Side-chain edits in an antibody Fv directed at a Rhizobiaceae flagellar protein

The target was a flagellar protein from Rhizobiaceae: MTGILNHLLGRSRRTLMAAAGAALMLAMPGAFAQDVTAPPAENAAANEVQQFCTNIADAARDQRYLLQRKELETLQASVDERIATLEKRRAEYEDWLKRRNDFLKQAELGLVDIYKTMKPDAAAGKLEMVRPEIAAAIVMKLPPRQSSLILSEMSDEKAAVLTNIISSASDPNTSKEPS

The starting Fv had a heavy chain (HC) and a light chain (LC), each numbered sequentially: VH: QVQLVQSGAEVKKPGSSVKVSCKASGYTISFFITHWVRQAPGQGLEWIGYIVPIVVLDEYNQKFKDKATITADESTNTAYMELSSLRSEDTAVYYCARMNRIDFYWGQGTLVTVSS VL: DIQMTQSPSTLSASVGDRVTITCSASSSVSYLHWYQQKPGKAPKLLIYTASNLASGVPARFSGSGSGTEFTLTISSLQPDDFATYYCHQTHGSTNTFGQGTKVEVK

Predicted complex (target, then binder):
Amino acid sequence: MTGILNHLLGRSRRTLMAAAGAALMLAMPGAFAQDVTAPPAENAAANEVQQFCTNIADAARDQRYLLQRKELETLQASVDERIATLEKRRAEYEDWLKRRNDFLKQAELGLVDIYKTMKPDAAAGKLEMVRPEIAAAIVMKLPPRQSSLILSEMSDEKAAVLTNIISSASDPNTSKEPS
Amino acid sequence: QVQLVQSGAEVKKPGSSVKVSCKASGYTISFFITHWVRQAPGQGLEWIGYIVPIVVLDEYNQKFKDKATITADESTNTAYMELSSLRSEDTAVYYCARMNRIDFYWGQGTLVTVSS
Amino acid sequence: DIQMTQSPSTLSASVGDRVTITCSASSSVSYLHWYQQKPGKAPKLLIYTASNLASGVPARFSGSGSGTEFTLTISSLQPDDFATYYCHQTHGSTNTFGQGTKVEVK
Repeated sequence: MTGILNHLLGRSRRTLMAAAGAALMLAMPGAFAQDVTAPPAENAAANEVQQFCTNIADAARDQRYLLQRKELETLQASVDERIATLEKRRAEYEDWLKRRNDFLKQAELGLVDIYKTMKPDAAAGKLEMVRPEIAAAIVMKLPPRQSSLILSEMSDEKAAVLTNIISSASDPNTSKEPS
Repeated sequence: QVQLVQSGAEVKKPGSSVKVSCKASGYTISFFITHWVRQAPGQGLEWIGYIVPIVVLDEYNQKFKDKATITADESTNTAYMELSSLRSEDTAVYYCARMNRIDFYWGQGTLVTVSS
Repeated sequence: DIQMTQSPSTLSASVGDRVTITCSASSSVSYLHWYQQKPGKAPKLLIYTASNLASGVPARFSGSGSGTEFTLTISSLQPDDFATYYCHQTHGSTNTFGQGTKVEVK
């Protein structure tokens, strides 16, 4: 992105400088209207004034291009920094998705089997030490009878937390909801 | 490609300890059940225990509860099994394995020899 | 704890024979698996959950059974099948292997 902008500006500056020089000369023929009877010294003075005005206009234009270039380089650096930040955030999000997908596979293929055959009071005690969203995902994949026995062995507070997570996750109107 | 690579063979004296490593690649160890199994020379397979880091769960065969300690380091994606108070009957090949209902991946085994 | 007993401990057979190995549990098990192991190698899964053939395993291997009695069958023994076979149970958080059955050349 940045290199293309610099190339375009470089070509434009050369073209603009050539066009501006021609336009200034064309734009001033009436302002330097020559008296046919005027001495050559008067024409020489008018030529000196025209060269001085052109030289000042060229210098002012060159300084303006320098300032515009610095502003574009500053903006380009800011955009590059924002892109780097976005790429970092994207990588973090992709890593999070991979970790979540690996968990869902394990809960489906093996981890649930441990809790499926565990005594409900032991399972309840162990699941109370697990993060609620992980515990809820496990409980949702258990047979209903095992799930209800496990929840009945949990403290009322922790069972309510899991029940709320399970209700929210399984309601098709809210699970996506809202975003 | 799922791989489990174990640390090299060890020769130990009775009474010492050993820590066998099991580095996983191709998956994140936190979300899977990692088992440890041993096999004494000319003998069958014995289950030692497992660890499941994401749910903070480890379980041991009663025989090994005072002998083995299974841990995992999620930052290096590596499981460990430490054996304490080694005796000559602890001489065996020690395997780590990722096992679930349909996927079974074994490490190459680590021979631990306990002799004076 | 659930104990697993395999029968026979050693079996002599010829190429082409039908081979049957049994595994008995002291109480009902949740999942039973069968492994093949050759000297110096890690075990290789053959059958998972009593009767399901693992990926890449030849169709001559089959498993059956439920509850406390399980059977591994090799319908026509091949030269590559001379090895030791183990059953493996899981029930809740416990695991047990059978003692093994060595299948050797007659």

All structures and outcomes here were computed predictions, and real binding may differ.

The first mutant combined HC V55F with LC Y31H and was a far poorer predicted binder than the starting design. HC Val55 had rested against target Leu111 and Val130, and LC Tyr31 had hydrogen-bonded to target Asp113. The mutant could not be placed reliably on the target, and neither edit could be blamed individually.

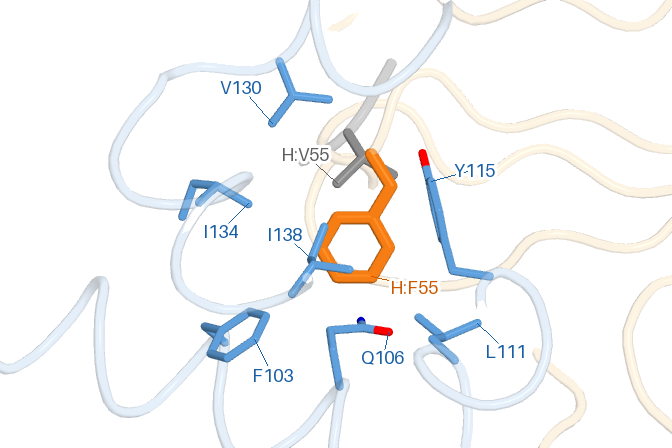
HC V55F is shown with target Phe103, Leu111 and Val130, the old side chain in gray, the new in orange and target residues in blue. Here and below, any dashes link polar atoms that lie close in one sampled model; the text follows the consensus of the predictions, so the two can differ.

HC V55Y, made alone, was predicted to be very harmful. The valine's contacts with target Leu111 and Val130 gave way to no dependable binding arrangement, suggesting that this nonpolar site had little room for a large ring bearing a hydroxyl.

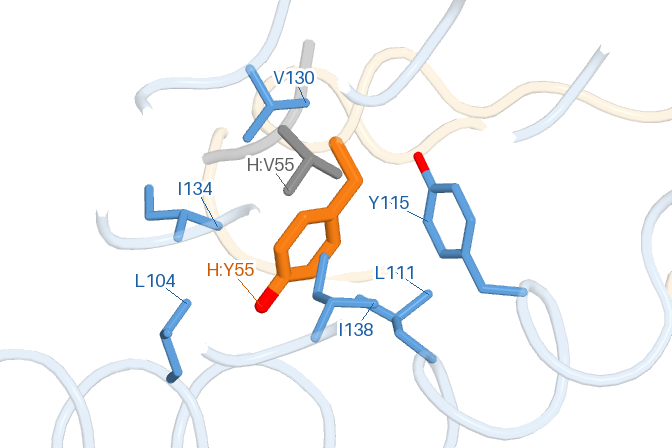
HC V55Y is shown with target Leu111, Tyr115, Val130 and Ile134.

HC I33M gave a much poorer predicted binder than the starting design. HC Ile33 had lain against target Ile114, whereas the methionine complex was too uncertain to interpret. A compact, branched side chain may have fitted better than a long, flexible one.

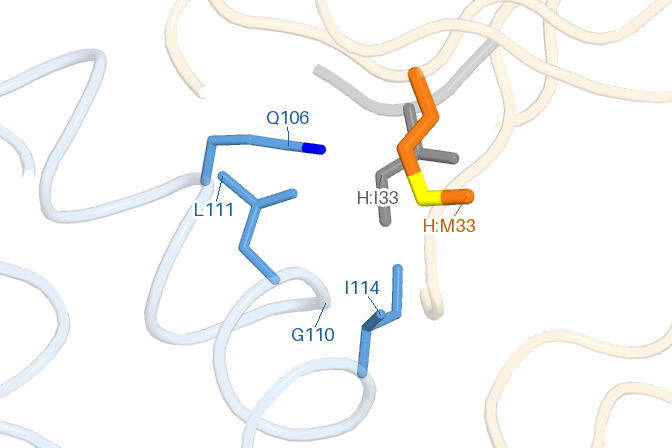
HC I33M is shown with target Gly110, Leu111 and Ile114.

LC G92R was predicted to be harmful. The glycine backbone had hydrogen-bonded to target Thr117, which the arginine only grazed. A bulky side chain possibly hindered the loop's close approach.

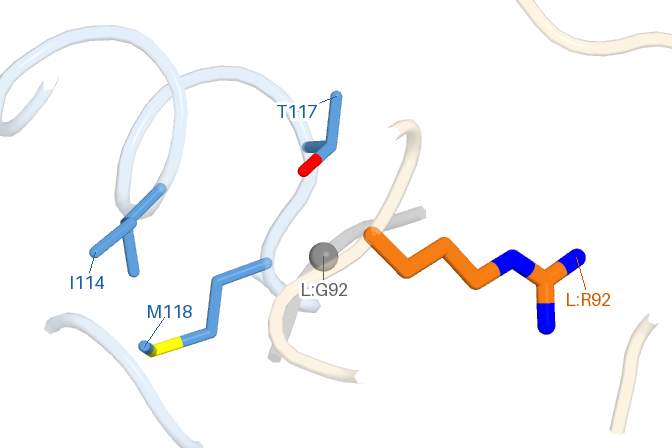
LC G92R is shown with target Ile114, Thr117 and Met118.

HC I54F produced a better predicted binder, which replaced the starting design as the incumbent. The isoleucine had reached only target Phe103, while the phenylalanine also met Trp96 and Ile134. Nearby, HC Val55 gained contact with target Phe103, and HC Leu57 with target Tyr115. The broader ring probably covered more of this hydrophobic, partly aromatic patch.

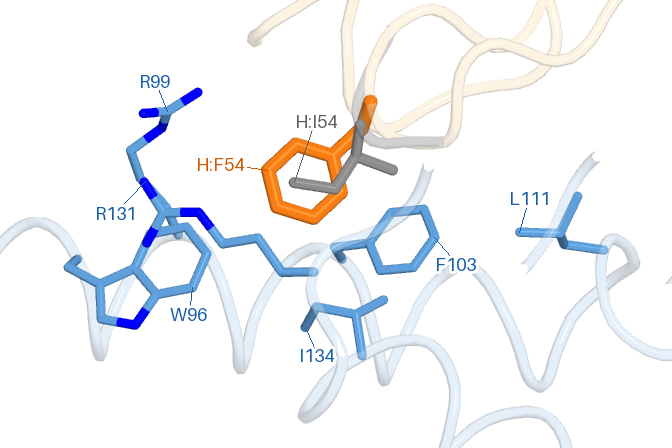
HC I54F is shown with target Trp96, Phe103 and Ile134.

With HC L57H, the design was a poorer predicted binder than the incumbent. Histidine kept the leucine's contacts with target Tyr115 and Lys126 and added a hydrogen bond to Tyr115, but lost Ile114. The HC Asp58 backbone gained a hydrogen bond to target Lys126, while HC Arg101 lost one to the target Glu108 backbone. The new polar contacts apparently did not repay these losses.

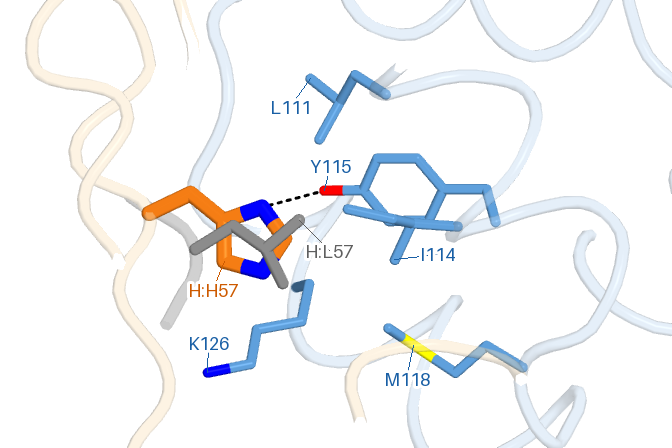
HC L57H is shown with target Ile114, Tyr115 and Lys126.

Together, HC F31W and HC I102Y were predicted to be very harmful. HC Phe31 had spanned target Arg99, Asp102 and Phe103, but tryptophan retained only Asp102. HC Tyr102 met target Leu109 more fully than isoleucine had, yet neighbouring HC Arg101 lost its hydrogen bonds to the target backbone at Glu108 and Leu109. Either enlargement could have been responsible.

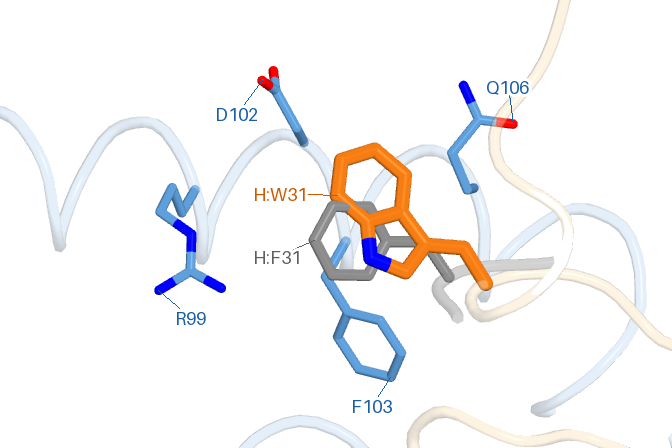
HC F31W is shown with target Arg99, Asp102 and Phe103.

The pairing of HC E59K with LC S93G was predicted to be harmless, but brought no gain and was not kept. In the incumbent, HC Glu59 only brushed target Met118, and the lysine found no lasting partner. Serine and glycine at LC 93 both skimmed target Ile114 and Thr117. Such marginal contacts may explain why even a charge reversal was tolerated.

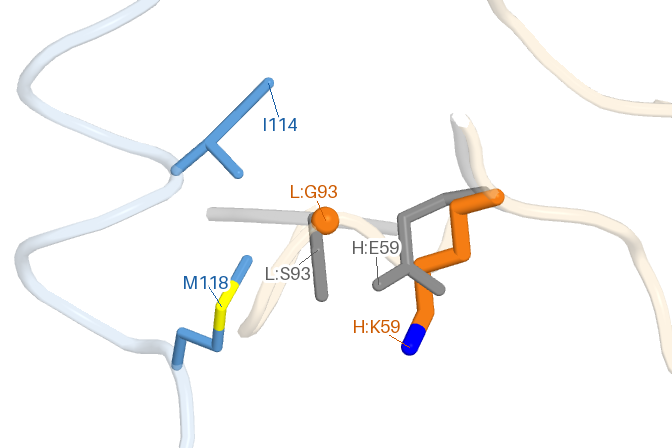
LC S93G and HC E59K are shown with target Ile114 and Met118.

The mutant carrying HC F32Y and HC V56F was a better predicted binder and became the incumbent. The partners were unchanged, with HC 32 against target Gln106 and HC 56 against target Met129. A hydroxyl can suit a glutamine neighbour, and aromatic rings often sit well against methionine, but the contacts did not reveal which edit mattered.

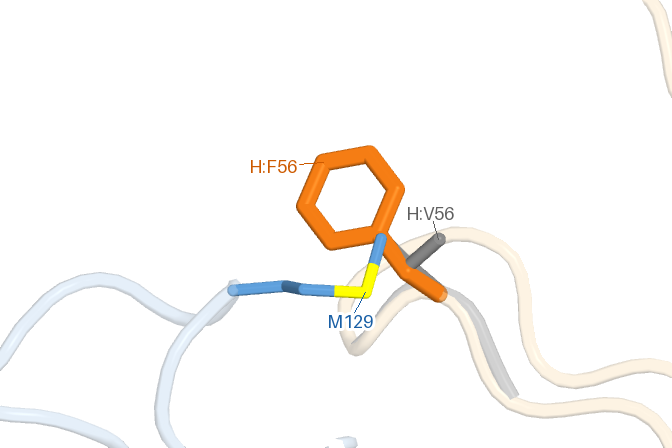
HC V56F is shown with target Met129.

Combining HC F56Q with HC N100L was predicted to be harmful. Glutamine kept little of the ring's contact with target Met129. HC Asn100 had lain against target Leu109, whereas leucine met Gly110 and Leu111. Despite some new contacts elsewhere, HC Val55 lost target Leu111, and the backbone hydrogen bond between HC Arg101 and target Leu109 disappeared. Both edits may have contributed.

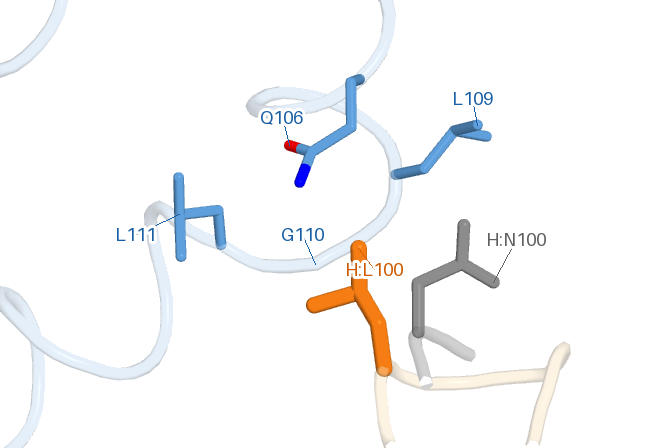
HC N100L is shown with target Leu109, Gly110 and Leu111.

LC S30D was harmless in the prediction, and the incumbent was retained. The serine had no consistent contact and the aspartate scarcely reached target Thr117, as befitted a position at the rim of the interface.

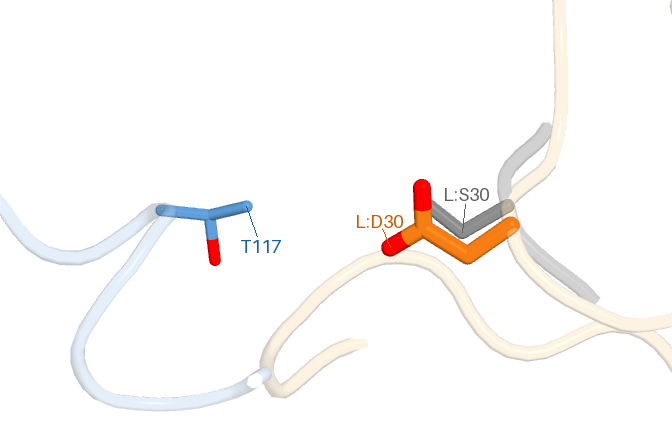
LC S30D is shown with target Thr117.

HC N100L with LC G92H made a poorer predicted binder. Histidine lay against target Thr117 and hydrogen-bonded to its backbone, where the incumbent's glycine made only glancing contacts. Leucine again traded target Leu109 for Gly110 and Leu111, HC Val55 lost target Leu111, and HC Arg101 lost its bonds to the target backbone at Glu108 and Leu109. The recurring pattern suggested that leucine displaced its loop, although it was not tested alone.

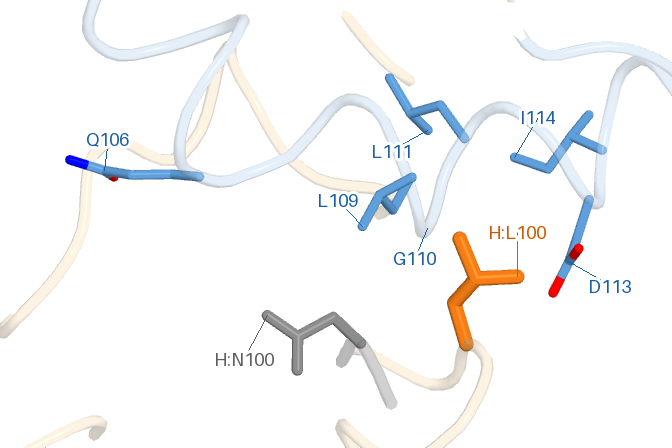
HC N100L is shown with target Gln106, Leu109, Gly110 and Leu111.

HC I33N and HC L57D were jointly predicted to be very harmful. HC Ile33 had covered target Gly110, and HC Leu57 had leaned on target Tyr115 and Lys126; the mutant yielded no trustworthy complex. Burying polar or charged groups in place of these aliphatic side chains was probably costly, since they must shed bound water.

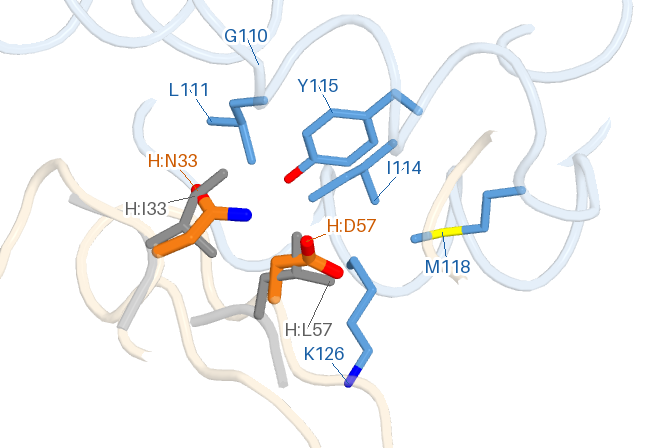
HC L57D and HC I33N, overlaid on the earlier design's pose, are shown with target Gly110, Tyr115 and Lys126.

HC F31V was predicted to be helpful and was carried into the incumbent. Valine preserved the ring's contacts with target Arg99, Asp102 and Phe103. HC Thr28 now reached target Arg99, HC Ile33 took over target Leu111 from HC Val55, and the HC Phe56 backbone hydrogen-bonded to target Lys126, although LC Tyr31 lost its hold on target Asp113. The smaller side chain may have let the heavy chain settle more closely.

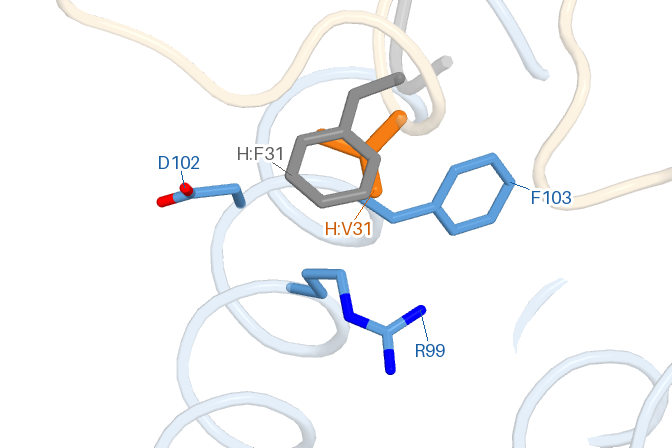
HC F31V is shown with target Arg99, Asp102 and Phe103.

LC H91Y left predicted binding about the same and was not adopted. Tyrosine rested on target Thr117, where histidine had no stable contact, and LC Tyr31 again touched target Asp113. This added light-chain contact seemed to count for little.

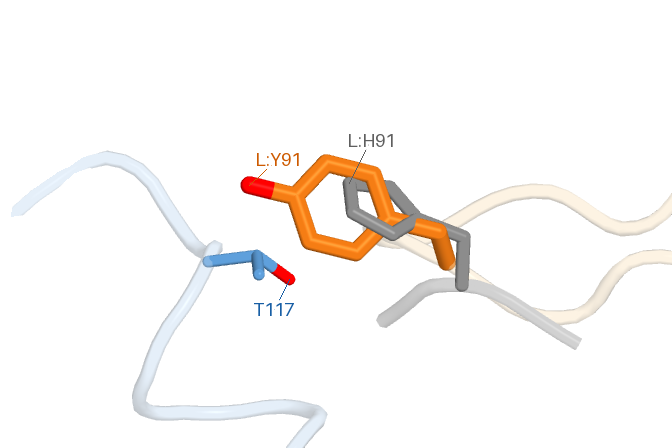
LC H91Y is shown with target Thr117.

The mutant with HC V55M and HC N100I was a far poorer predicted binder. Methionine kept the valine's contacts with target Phe103 and Val130 and added Tyr115 and Ile134. Isoleucine touched target Gln106 but lacked the asparagine's hydrogen bond to it and its contact with Leu109. HC Arg101 lost its backbone bond to target Leu109, HC Thr28 lost target Arg99, and HC Leu57 lost target Ile114. Crowding at HC 55, disturbance around HC 100, or both may have outweighed the extra packing.

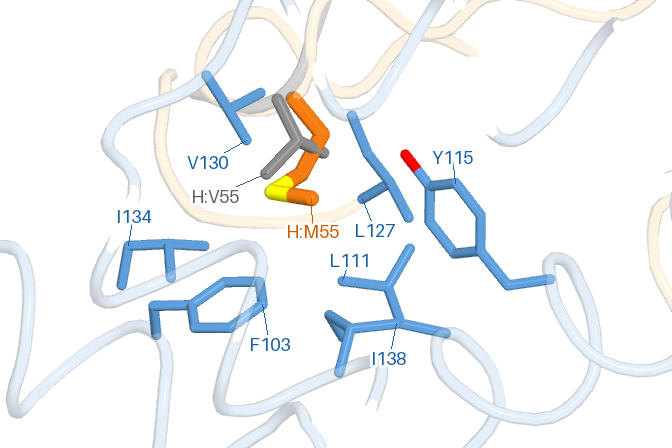
HC V55M is shown with target Phe103, Tyr115, Val130 and Ile134.

LC S30D, tried on the newer incumbent, was again predicted to be harmless and was not kept. Neither serine nor aspartate engaged the target consistently.

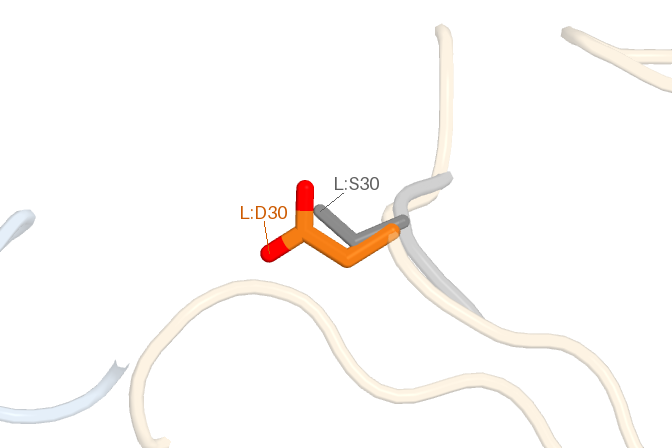
LC S30D is shown with no target residue close enough to be drawn.

The best design overall carried HC F31V, F32Y, I54F and V56F, with the light chain unchanged, and was a far better predicted binder than the starting Fv: VH: QVQLVQSGAEVKKPGSSVKVSCKASGYTISVYITHWVRQAPGQGLEWIGYIVPFVFLDEYNQKFKDKATITADESTNTAYMELSSLRSEDTAVYYCARMNRIDFYWGQGTLVTVSS VL: DIQMTQSPSTLSASVGDRVTITCSASSSVSYLHWYQQKPGKAPKLLIYTASNLASGVPARFSGSGSGTEFTLTISSLQPDDFATYYCHQTHGSTNTFGQGTKVEVK

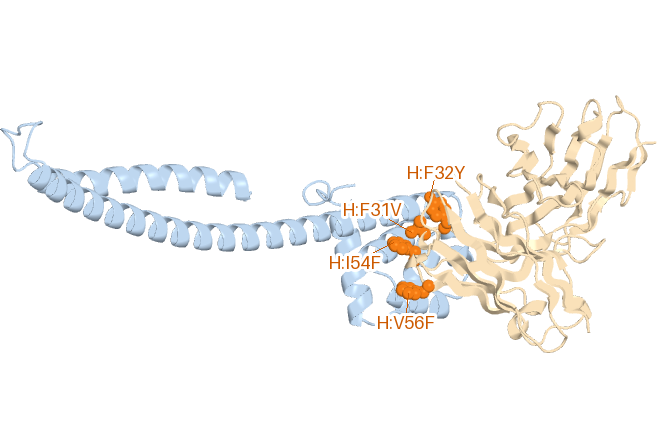
The final complex is shown with the target in pale blue, the binder in pale orange and the changed side chains as orange spheres.

The predictions favoured an interface carried by the heavy chain, with its second binding loop spread over the target's hydrophobic helical surface. They preferred an aromatic ring at HC 54 against target Trp96, Phe103 and Ile134, a small valine at HC 55 against target Phe103 and Val130, and leucine at HC 57 against target Ile114, Tyr115 and Lys126. Compact, branched side chains suited HC 31 and HC 33. HC Tyr32 beside target Gln106 and HC Phe56 beside target Met129 were favoured as a pair.

The favoured polar contacts came from HC Asn100, hydrogen-bonded to target Gln106, and HC Arg101, which held the target backbone at Glu108 and Leu109 and formed a salt bridge with target Asp113. Every mutant seen to lose the Leu109 bond was a poorer predicted binder. The predictions argued against bulk at HC 55 or LC 92, polar replacements at HC 57 and, from paired edits only, aliphatic replacements at HC 100. Added contacts were not favoured when they came at the expense of that backbone pairing, and those at the light-chain rim brought no predicted gain.